# Side-chain changes in a nanobody against adenosylmethionine decarboxylase

The starting design was a 121-residue nanobody modelled against adenosylmethionine decarboxylase from the TACK group of archaea. All structures and outcomes here are predictions from a structural model, plausible but not confirmed by experiment.

Target: MNSEIRPKEVQIIAELYDVTEKEILDSPELMRKFLLEVAGAASEGAFHVHVHEFEPYGLSGFLMTGDGYVAIHTWPEHCYATVNIVSFSNPEWPWTVYKVVAGLLKPRQQNAVEIKSGLDFS

Starting design: QVQLQESGGGLVQPGGSLRLSCAASGRLEYFATSSWFRQAPGKEREFVAVAYEYKDFTFYADSVQGRFTVSRDDAKNTVYLQMNSLKPEDTAVYYCAISVVVDEDTVSTYWGQGTQVTVSA

A model of the two together, with the target as the first chain:
Amino acid sequence: MNSEIRPKEVQIIAELYDVTEKEILDSPELMRKFLLEVAGAASEGAFHVHVHEFEPYGLSGFLMTGDGYVAIHTWPEHCYATVNIVSFSNPEWPWTVYKVVAGLLKPRQQNAVEIKSGLDFS
Amino acid sequence: QVQLQESGGGLVQPGGSLRLSCAASGRLEYFATSSWFRQAPGKEREFVAVAYEYKDFTFYADSVQGRFTVSRDDAKNTVYLQMNSLKPEDTAVYYCAISVVVDEDTVSTYWGQGTQVTVSA
Repeated sequence: MNSEIRPKEVQIIAELYDVTEKEILDSPELMRKFLLEVAGAASEGAFHVHVHEFEPYGLSGFLMTGDGYVAIHTWPEHCYATVNIVSFSNPEWPWTVYKVVAGLLKPRQQNAVEIKSGLDFS
Repeated sequence: QVQLQESGGGLVQPGGSLRLSCAASGRLEYFATSSWFRQAPGKEREFVAVAYEYKDFTFYADSVQGRFTVSRDDAKNTVYLQMNSLKPEDTAVYYCAISVVVDEDTVSTYWGQGTQVTVSA
């Protein structure tokens, strides 16, 4: 009955454990390149990329696109990252991007949760 | 500014091959991310493949993995999409896109006009 309901927002929240491409997790230069690679999956174009360094380790990376946005936060000392991918348009885009993210970082274990918002407007 | 020109589309039988080209004009002295998308009638534009200037950093949509290959000719600023074992469901307009950092953290994405690929039984 509700197969025609399209969410206003779809988000993936993910944890990536034992990231084998660990140099990306603590190099602002490599993180920027990683985010530009992810931007290649943006079907509505990319607008902004930013990387913030923390002491003593870790980065936060952000990518804003016409489809939505990506945020990544790293704990290189644990080979661990979290990723949030949010779409305001194509509900399949977060999974497409997640596959790119996971394919580039190559974690040995991962967990991901999809959250659909804006399903019920009356 | 960067201008993209796609070529290589056409009509092909199932199981056939085509090679798409995306030639970039303008100045591309910085690292750029190149990607291919496609859009079938009545469907949303979907991701096909992404290539990074750094070797070994390529990724393909599941629907084309093992059949399509991205390659580059850096001297010509050209990206290629080799499409093998084509199926009717690969019928679409194929678009090339390039994303570059243009000012500190600002990104610009440039799109080609598209090239039609038709796989008819």

Numbering is sequential along each chain and follows no antibody scheme.

The binder's CDR1 and CDR2 lay against the target helix bearing K33, L36, E37 and G40, with CDR2 also reaching a second helix at K99, V100 and L104. CDR3 paired through its backbone with the target strand at F47 and V49. Binder framework residues F37, F47 and W111 covered the target's A41 to S43, while binder E44 and D62 formed salt bridges with target R6 and K99, respectively.

Each candidate was compared with the parent sequence, the best design up to that point.

## 1. T33D and V107A

Binder T33 in CDR1 had touched target L36 and E37 and hydrogen-bonded to the L36 backbone. V107 in CDR3 had rested against target A46 to V49. The candidate scored far below the parent sequence and could not be placed reliably. Aspartate may have repelled E37, or alanine may have left the strand poorly covered.

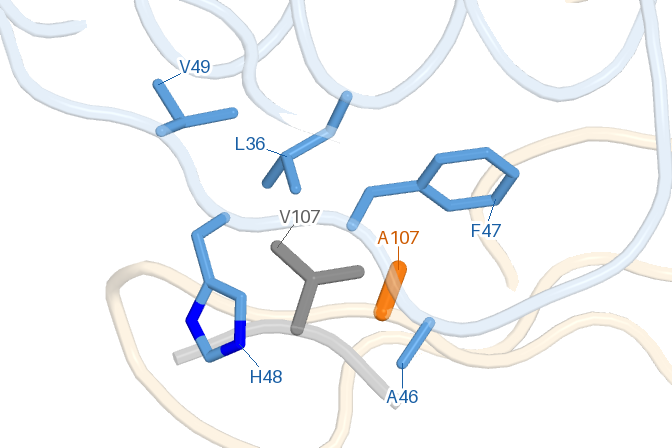
V107A beside target L36 and A46 to V49, with the old side chain gray, the new one orange and target residues blue. Each close-up shows one of several predicted models, with close polar atoms joined by dashes; some don't hold up in repeat predictions, and the text doesn't count them.

## 2. A32L

Binder A32 in CDR1 had made no persistent contact with the target. Leucine here scored far below the parent sequence, leaving the binding mode uncertain. No lost contact explained this, although a larger side chain could have distorted the loop.

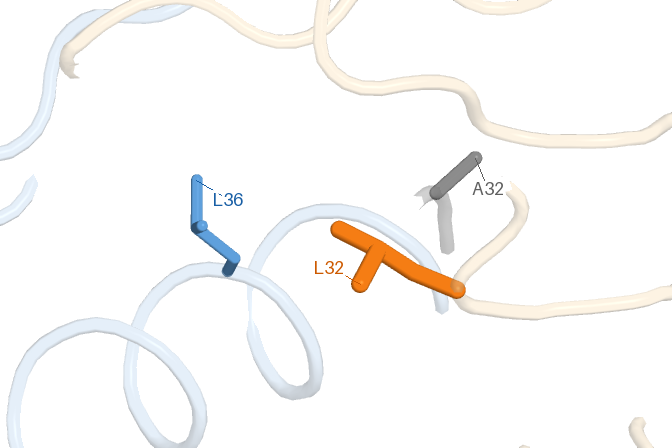
A32L beside target L36.

## 3. V50N and Y52M

In CDR2, V50 had touched target E37 and G40, while Y52 had lain against K33 and E37 and hydrogen-bonded to the K33 backbone. Together the changes scored below the parent sequence. The binder shifted, with N50 meeting target A41 and M52 reaching E37, V38, V100 and L104. Binder T33 lost its hold on target L36, and binder E53 approached the like-charged E37, both plausible costs.

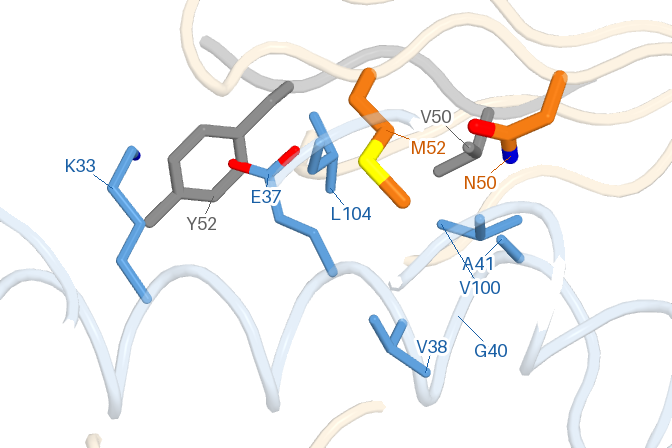
Y52M and V50N near target K33, E37, G40, A41 and L104.

## 4. F59Y and V107F

Binder F59 in CDR2 had rested on target K99 and V100, and V107 on A46 to V49. This pair scored below the parent sequence. Y59 hydrogen-bonded to the target's K99 backbone, and F107 kept the strand pairing but exchanged A46 and H48 for L36. Binder T33 lost its hydrogen bond to L36, suggesting that the added bulk unsettled the fit along the helix.

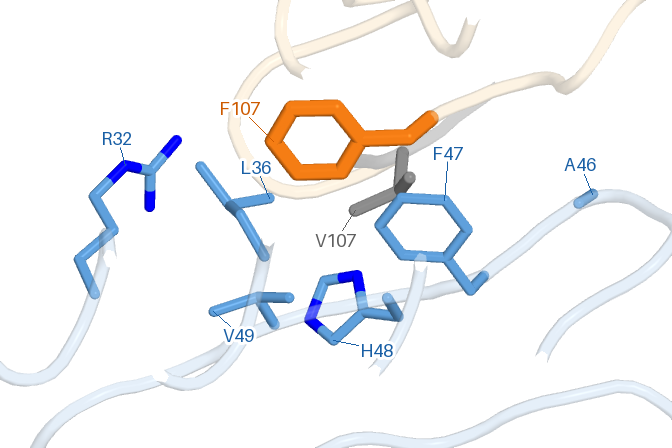
V107F near target L36 and A46 to V49.

## 5. V101R

Binder V101 in CDR3 had made a nonpolar contact with target L36. With arginine, the candidate fell far below the parent sequence and had no dependable placement. A long, charged side chain was probably a poor match for this hydrophobic patch.

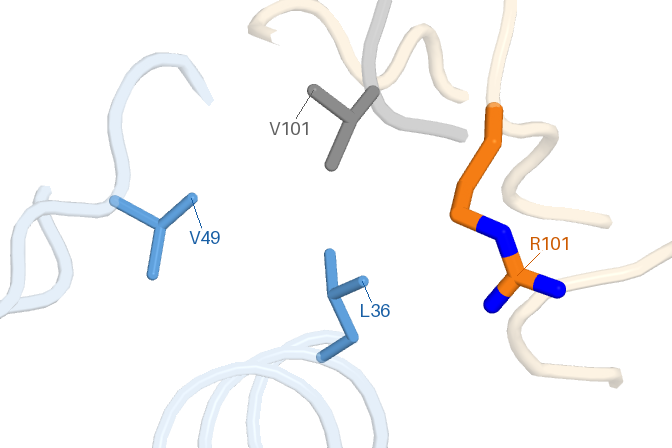
V101R laid onto the earlier design's pose, beside target L36 and V49.

## 6. Y52S and S108Y

Binder Y52 had lain against target K33 and E37, whereas S108 in CDR3 had only grazed A46. The candidate scored above the parent sequence, and both changes were carried forward. S52 hydrogen-bonded to target E37, while Y108 remained marginal to the interface. A small hydroxyl plausibly suited the glutamate better than a bulky ring, but neither change was tested alone.

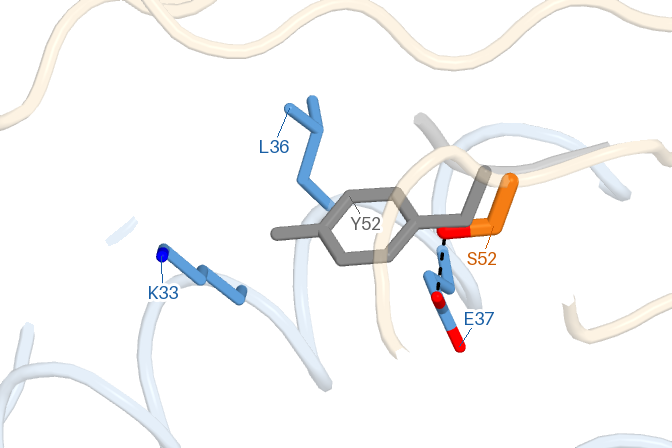
Y52S beside target K33, L36 and E37.

## 7. K55Y and F59K

In CDR2, K55 had formed a salt bridge with target E21, and F59 had covered K99 and V100. The result was far below the parent sequence, with no well-defined complex. Tyrosine could not preserve the salt bridge, and the new lysine would have brought positive charge near target K99. Either could have been responsible.

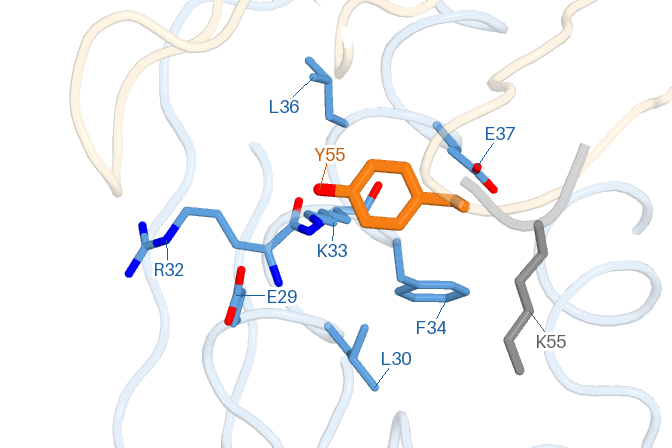
K55Y laid onto the earlier design's pose, near target E29, K33, F34 and E37.

## 8. S99T

Binder S99 in CDR3 had only brushed target L36 and A39. Threonine scored above the parent sequence and was retained. T99 settled against L36, and binder D105 regained the packing against target H50 that had been lost in candidate 6. The extra methyl group probably filled a small gap beside the leucine without sacrificing the hydroxyl.

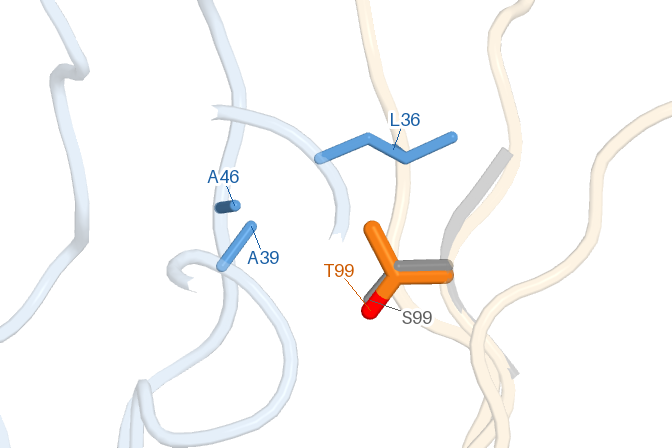
S99T beside target L36, A39 and A46.

## 9. S52L

Binder S52 had touched and hydrogen-bonded to target E37. Replacing it with leucine put the candidate far below the parent sequence. L52 contacted target E37 and L104, but its side chain could not hydrogen-bond, and binder D105 also lost its bond to target H50. The added nonpolar contact apparently did not compensate for taking a polar partner from the glutamate.

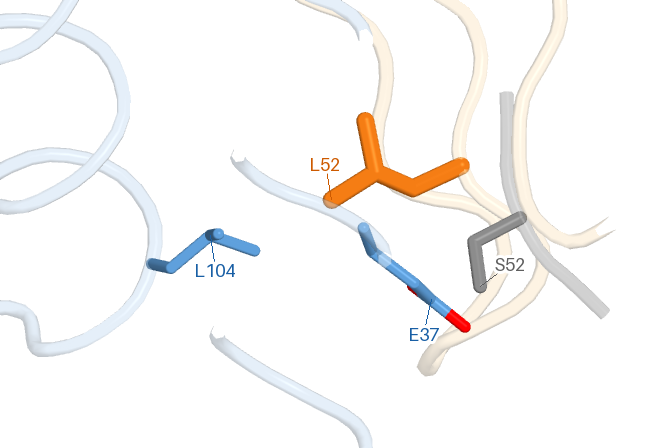
S52L beside target E37 and L104.

## 10. S52W

Tryptophan took the place of binder S52, the hydrogen-bond partner of target E37. It scored far below the parent sequence. W52 spread across target K33, E37 and L104 without bonding to the glutamate. Taken with leucine, this suggested that a compact polar group mattered more here than contact area.

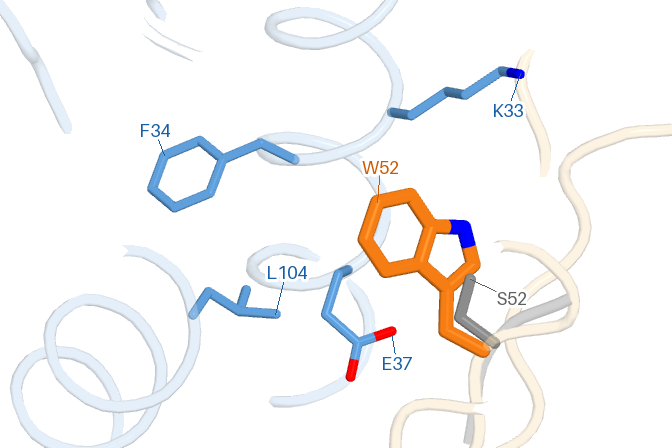
S52W near target K33, F34, E37 and L104.

## 11. V107A

Binder V107 had covered target A46 to V49 while its backbone paired with target F47. Alanine, now tested alone, scored far below the parent sequence. The backbone hydrogen bond survived, but the side-chain packing disappeared, implying that strand pairing needed hydrophobic support. This change may therefore have been enough to account for candidate 1, leaving the effect of T33D unknown.

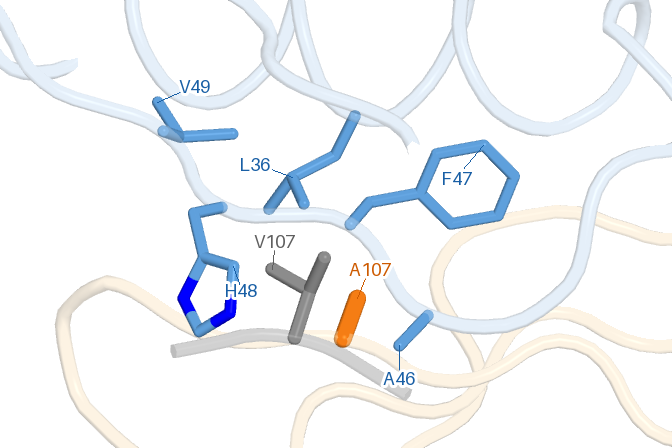
V107A beside target L36 and A46 to V49.

## 12. K55R

Binder K55 had paired with target E21. The arginine candidate came out above the parent sequence and replaced it. R55 lay against target E37 and formed its salt bridge there instead. Binder T33, Y54 and F57 gained contacts with target E37, L36 and G103, respectively, although F31 left target K33. The broad guanidinium group probably suited E37, and the neighbouring adjustments may also have helped.

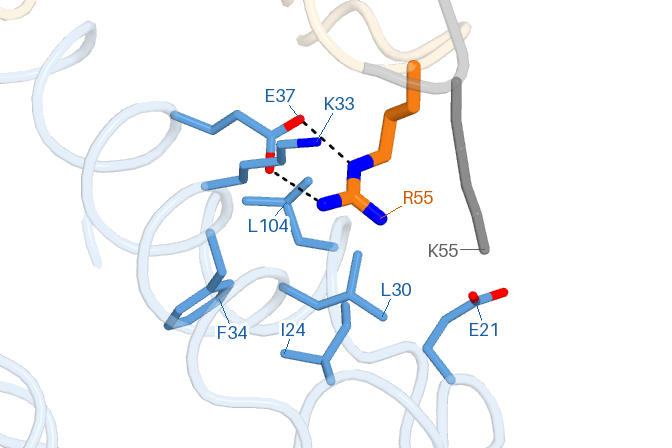
K55R near target E21, K33, F34 and E37.

## 13. A32F and S35Q

In CDR1, A32 had barely reached target L36, and S35 had hydrogen-bonded to the backbone of G40. The candidate ended far below the parent sequence, with its position on the target unresolved. Glutamine may have been too long for the close approach to G40, while phenylalanine repeated the enlargement at position 32 that had fared poorly with leucine.

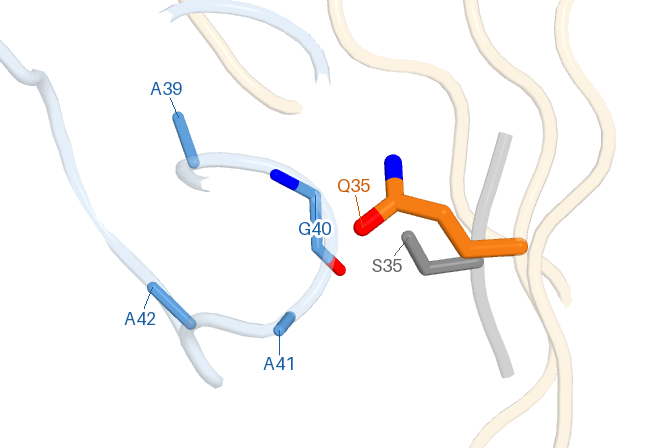
S35Q beside target A39 to A42.

## 14. E104Y

Binder E104 in CDR3 had hydrogen-bonded through its backbone to target R32. Tyrosine scored about level with the parent sequence and was not adopted. Y104 preserved that bond and added packing against R32. Because the bond came from the main chain, the identity of the side chain probably mattered little.

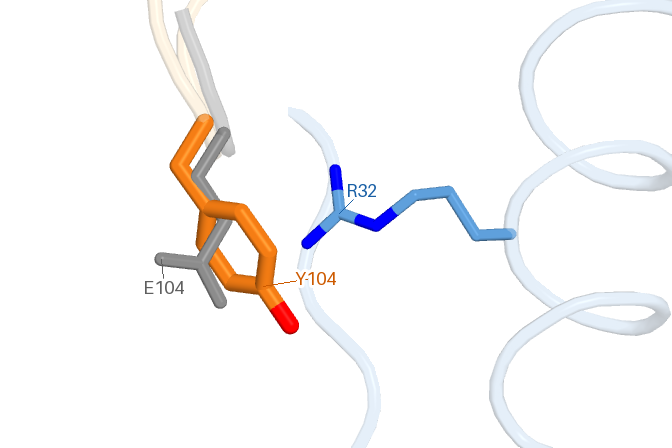
E104Y beside target R32.

## 15. T33S and Y108K

Binder T33 had rested on target E37 and G40, while Y108 had only skimmed A46. The pair scored on a par with the parent sequence, which was kept. S33 touched the helix only lightly, binder A32 gained contact with target L36, and K108 stayed peripheral. The new contact may have offset the lost methyl group, and the ring at 108 appeared dispensable in this combination.

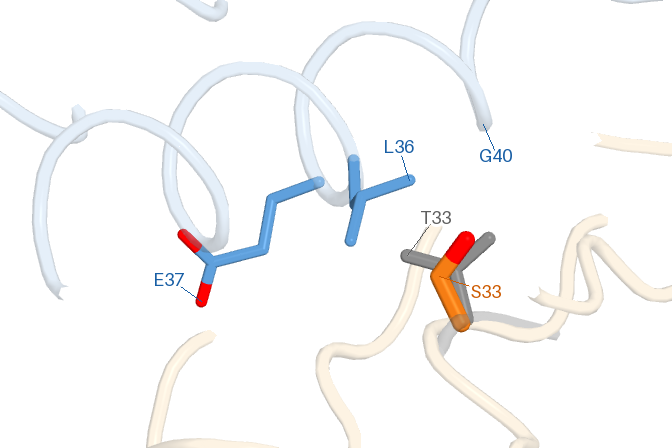
T33S beside target L36, E37 and G40.

## 16. S52N and R55G

Binder S52 and R55 had both engaged target E37, by a hydrogen bond and a salt bridge, respectively. This candidate scored neither clearly above nor below the parent sequence and was set aside. N52 maintained the hydrogen bond, while G55 made no lasting contact. Binder D56 formed a salt bridge with target K33, though it also approached the like-charged E37. That new pairing may have compensated for the arginine, which was thus not essential in this setting.

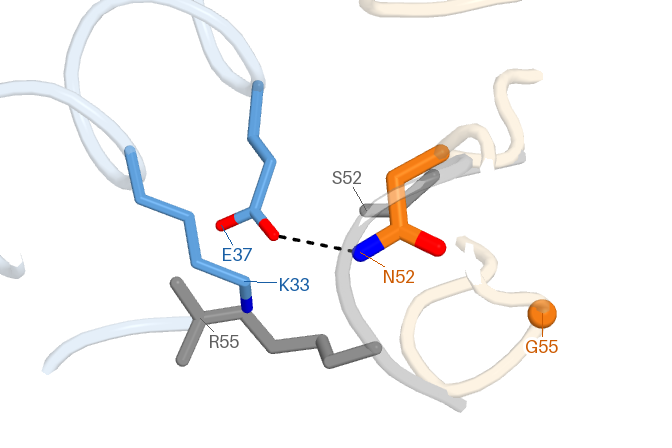
R55G and S52N beside target K33 and E37, with the old binder laid onto the new pose.

## 17. F57A

Binder F57 in CDR2 had covered target V100, G103 and L104. Alanine scored roughly even with the parent sequence and was not retained. A57 scarcely reached L104, but binder F59 took up the contacts with G103 and L104. The neighbouring ring probably made up for the missing one.

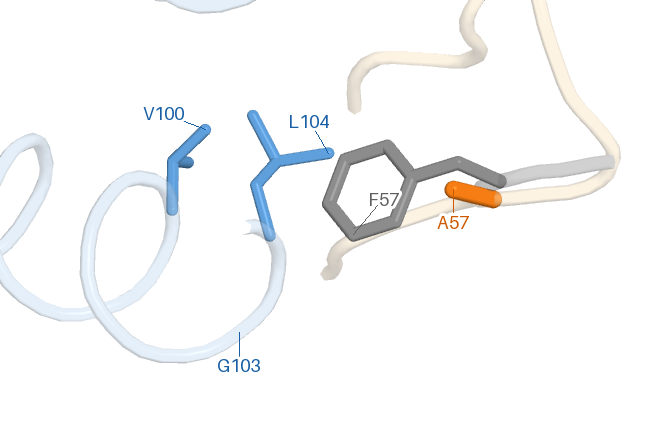
F57A beside target V100, G103 and L104.

## 18. Y54L

Binder Y54 in CDR2 had lain across target K33, L36 and E37. Leucine scored much the same as the parent sequence, which remained in place. L54 kept the contacts with K33 and L36 but lost E37. Nonpolar cover appeared sufficient here, with no evident need for the ring or its hydroxyl.

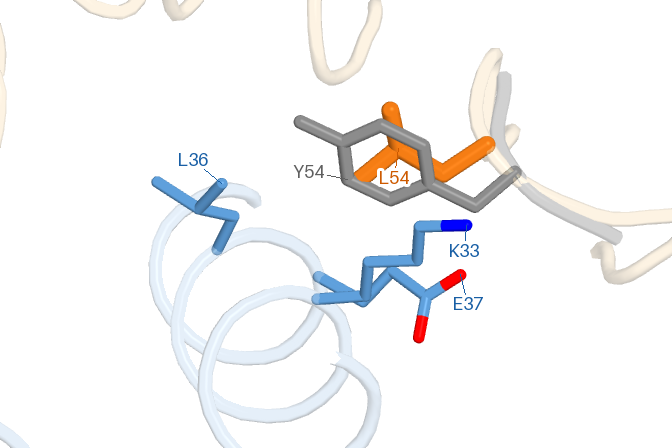
Y54L beside target K33, L36 and E37.

## Final design and preferences of the target

The best design was candidate 12, carrying Y52S, K55R, S99T and S108Y. It scored far above the starting design, and its interface was predicted with confidence.

Final design: QVQLQESGGGLVQPGGSLRLSCAASGRLEYFATSSWFRQAPGKEREFVAVASEYRDFTFYADSVQGRFTVSRDDAKNTVYLQMNSLKPEDTAVYYCAITVVVDEDTVYTYWGQGTQVTVSA

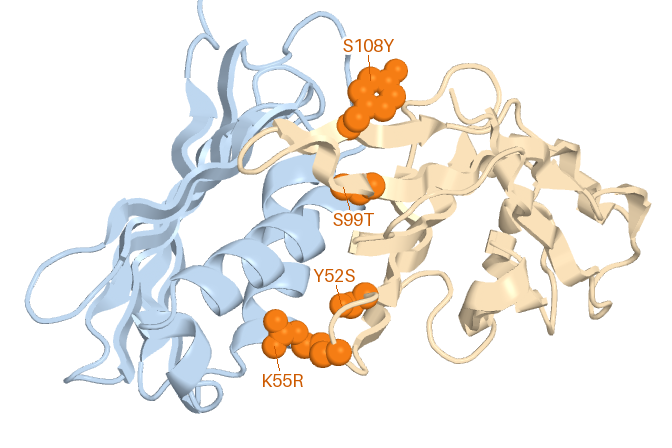
The final complex, with the target pale blue, the binder pale orange and side chains that differ from the start as orange spheres.

The predictions favored modest nonpolar groups around target L36 and the adjoining strand: threonine at binder 99 and valine at 101 and 107. Target E37 was best served by a small hydrogen-bond donor at binder 52. Arginine was preferred to lysine at 55, although glycine was tolerated there alongside N52.

The modelled interface also retained binder S35 against target G40, D105 paired with target R32 and the strand, and F59 on the second helix. Aromatic framework residues covered target A41 to S43, with E44 and D62 supplying salt bridges. These positions were either untested or changed only in pairs, so their individual importance remained uncertain. Binder positions 54, 57, 104 and 108 tolerated the substitutions tried.

The predictions argued against enlarging binder A32, placing large hydrophobic residues at 52, introducing arginine at 101 or trimming V107 to alanine. Overall, they favored a close fit and matched polarity over added bulk.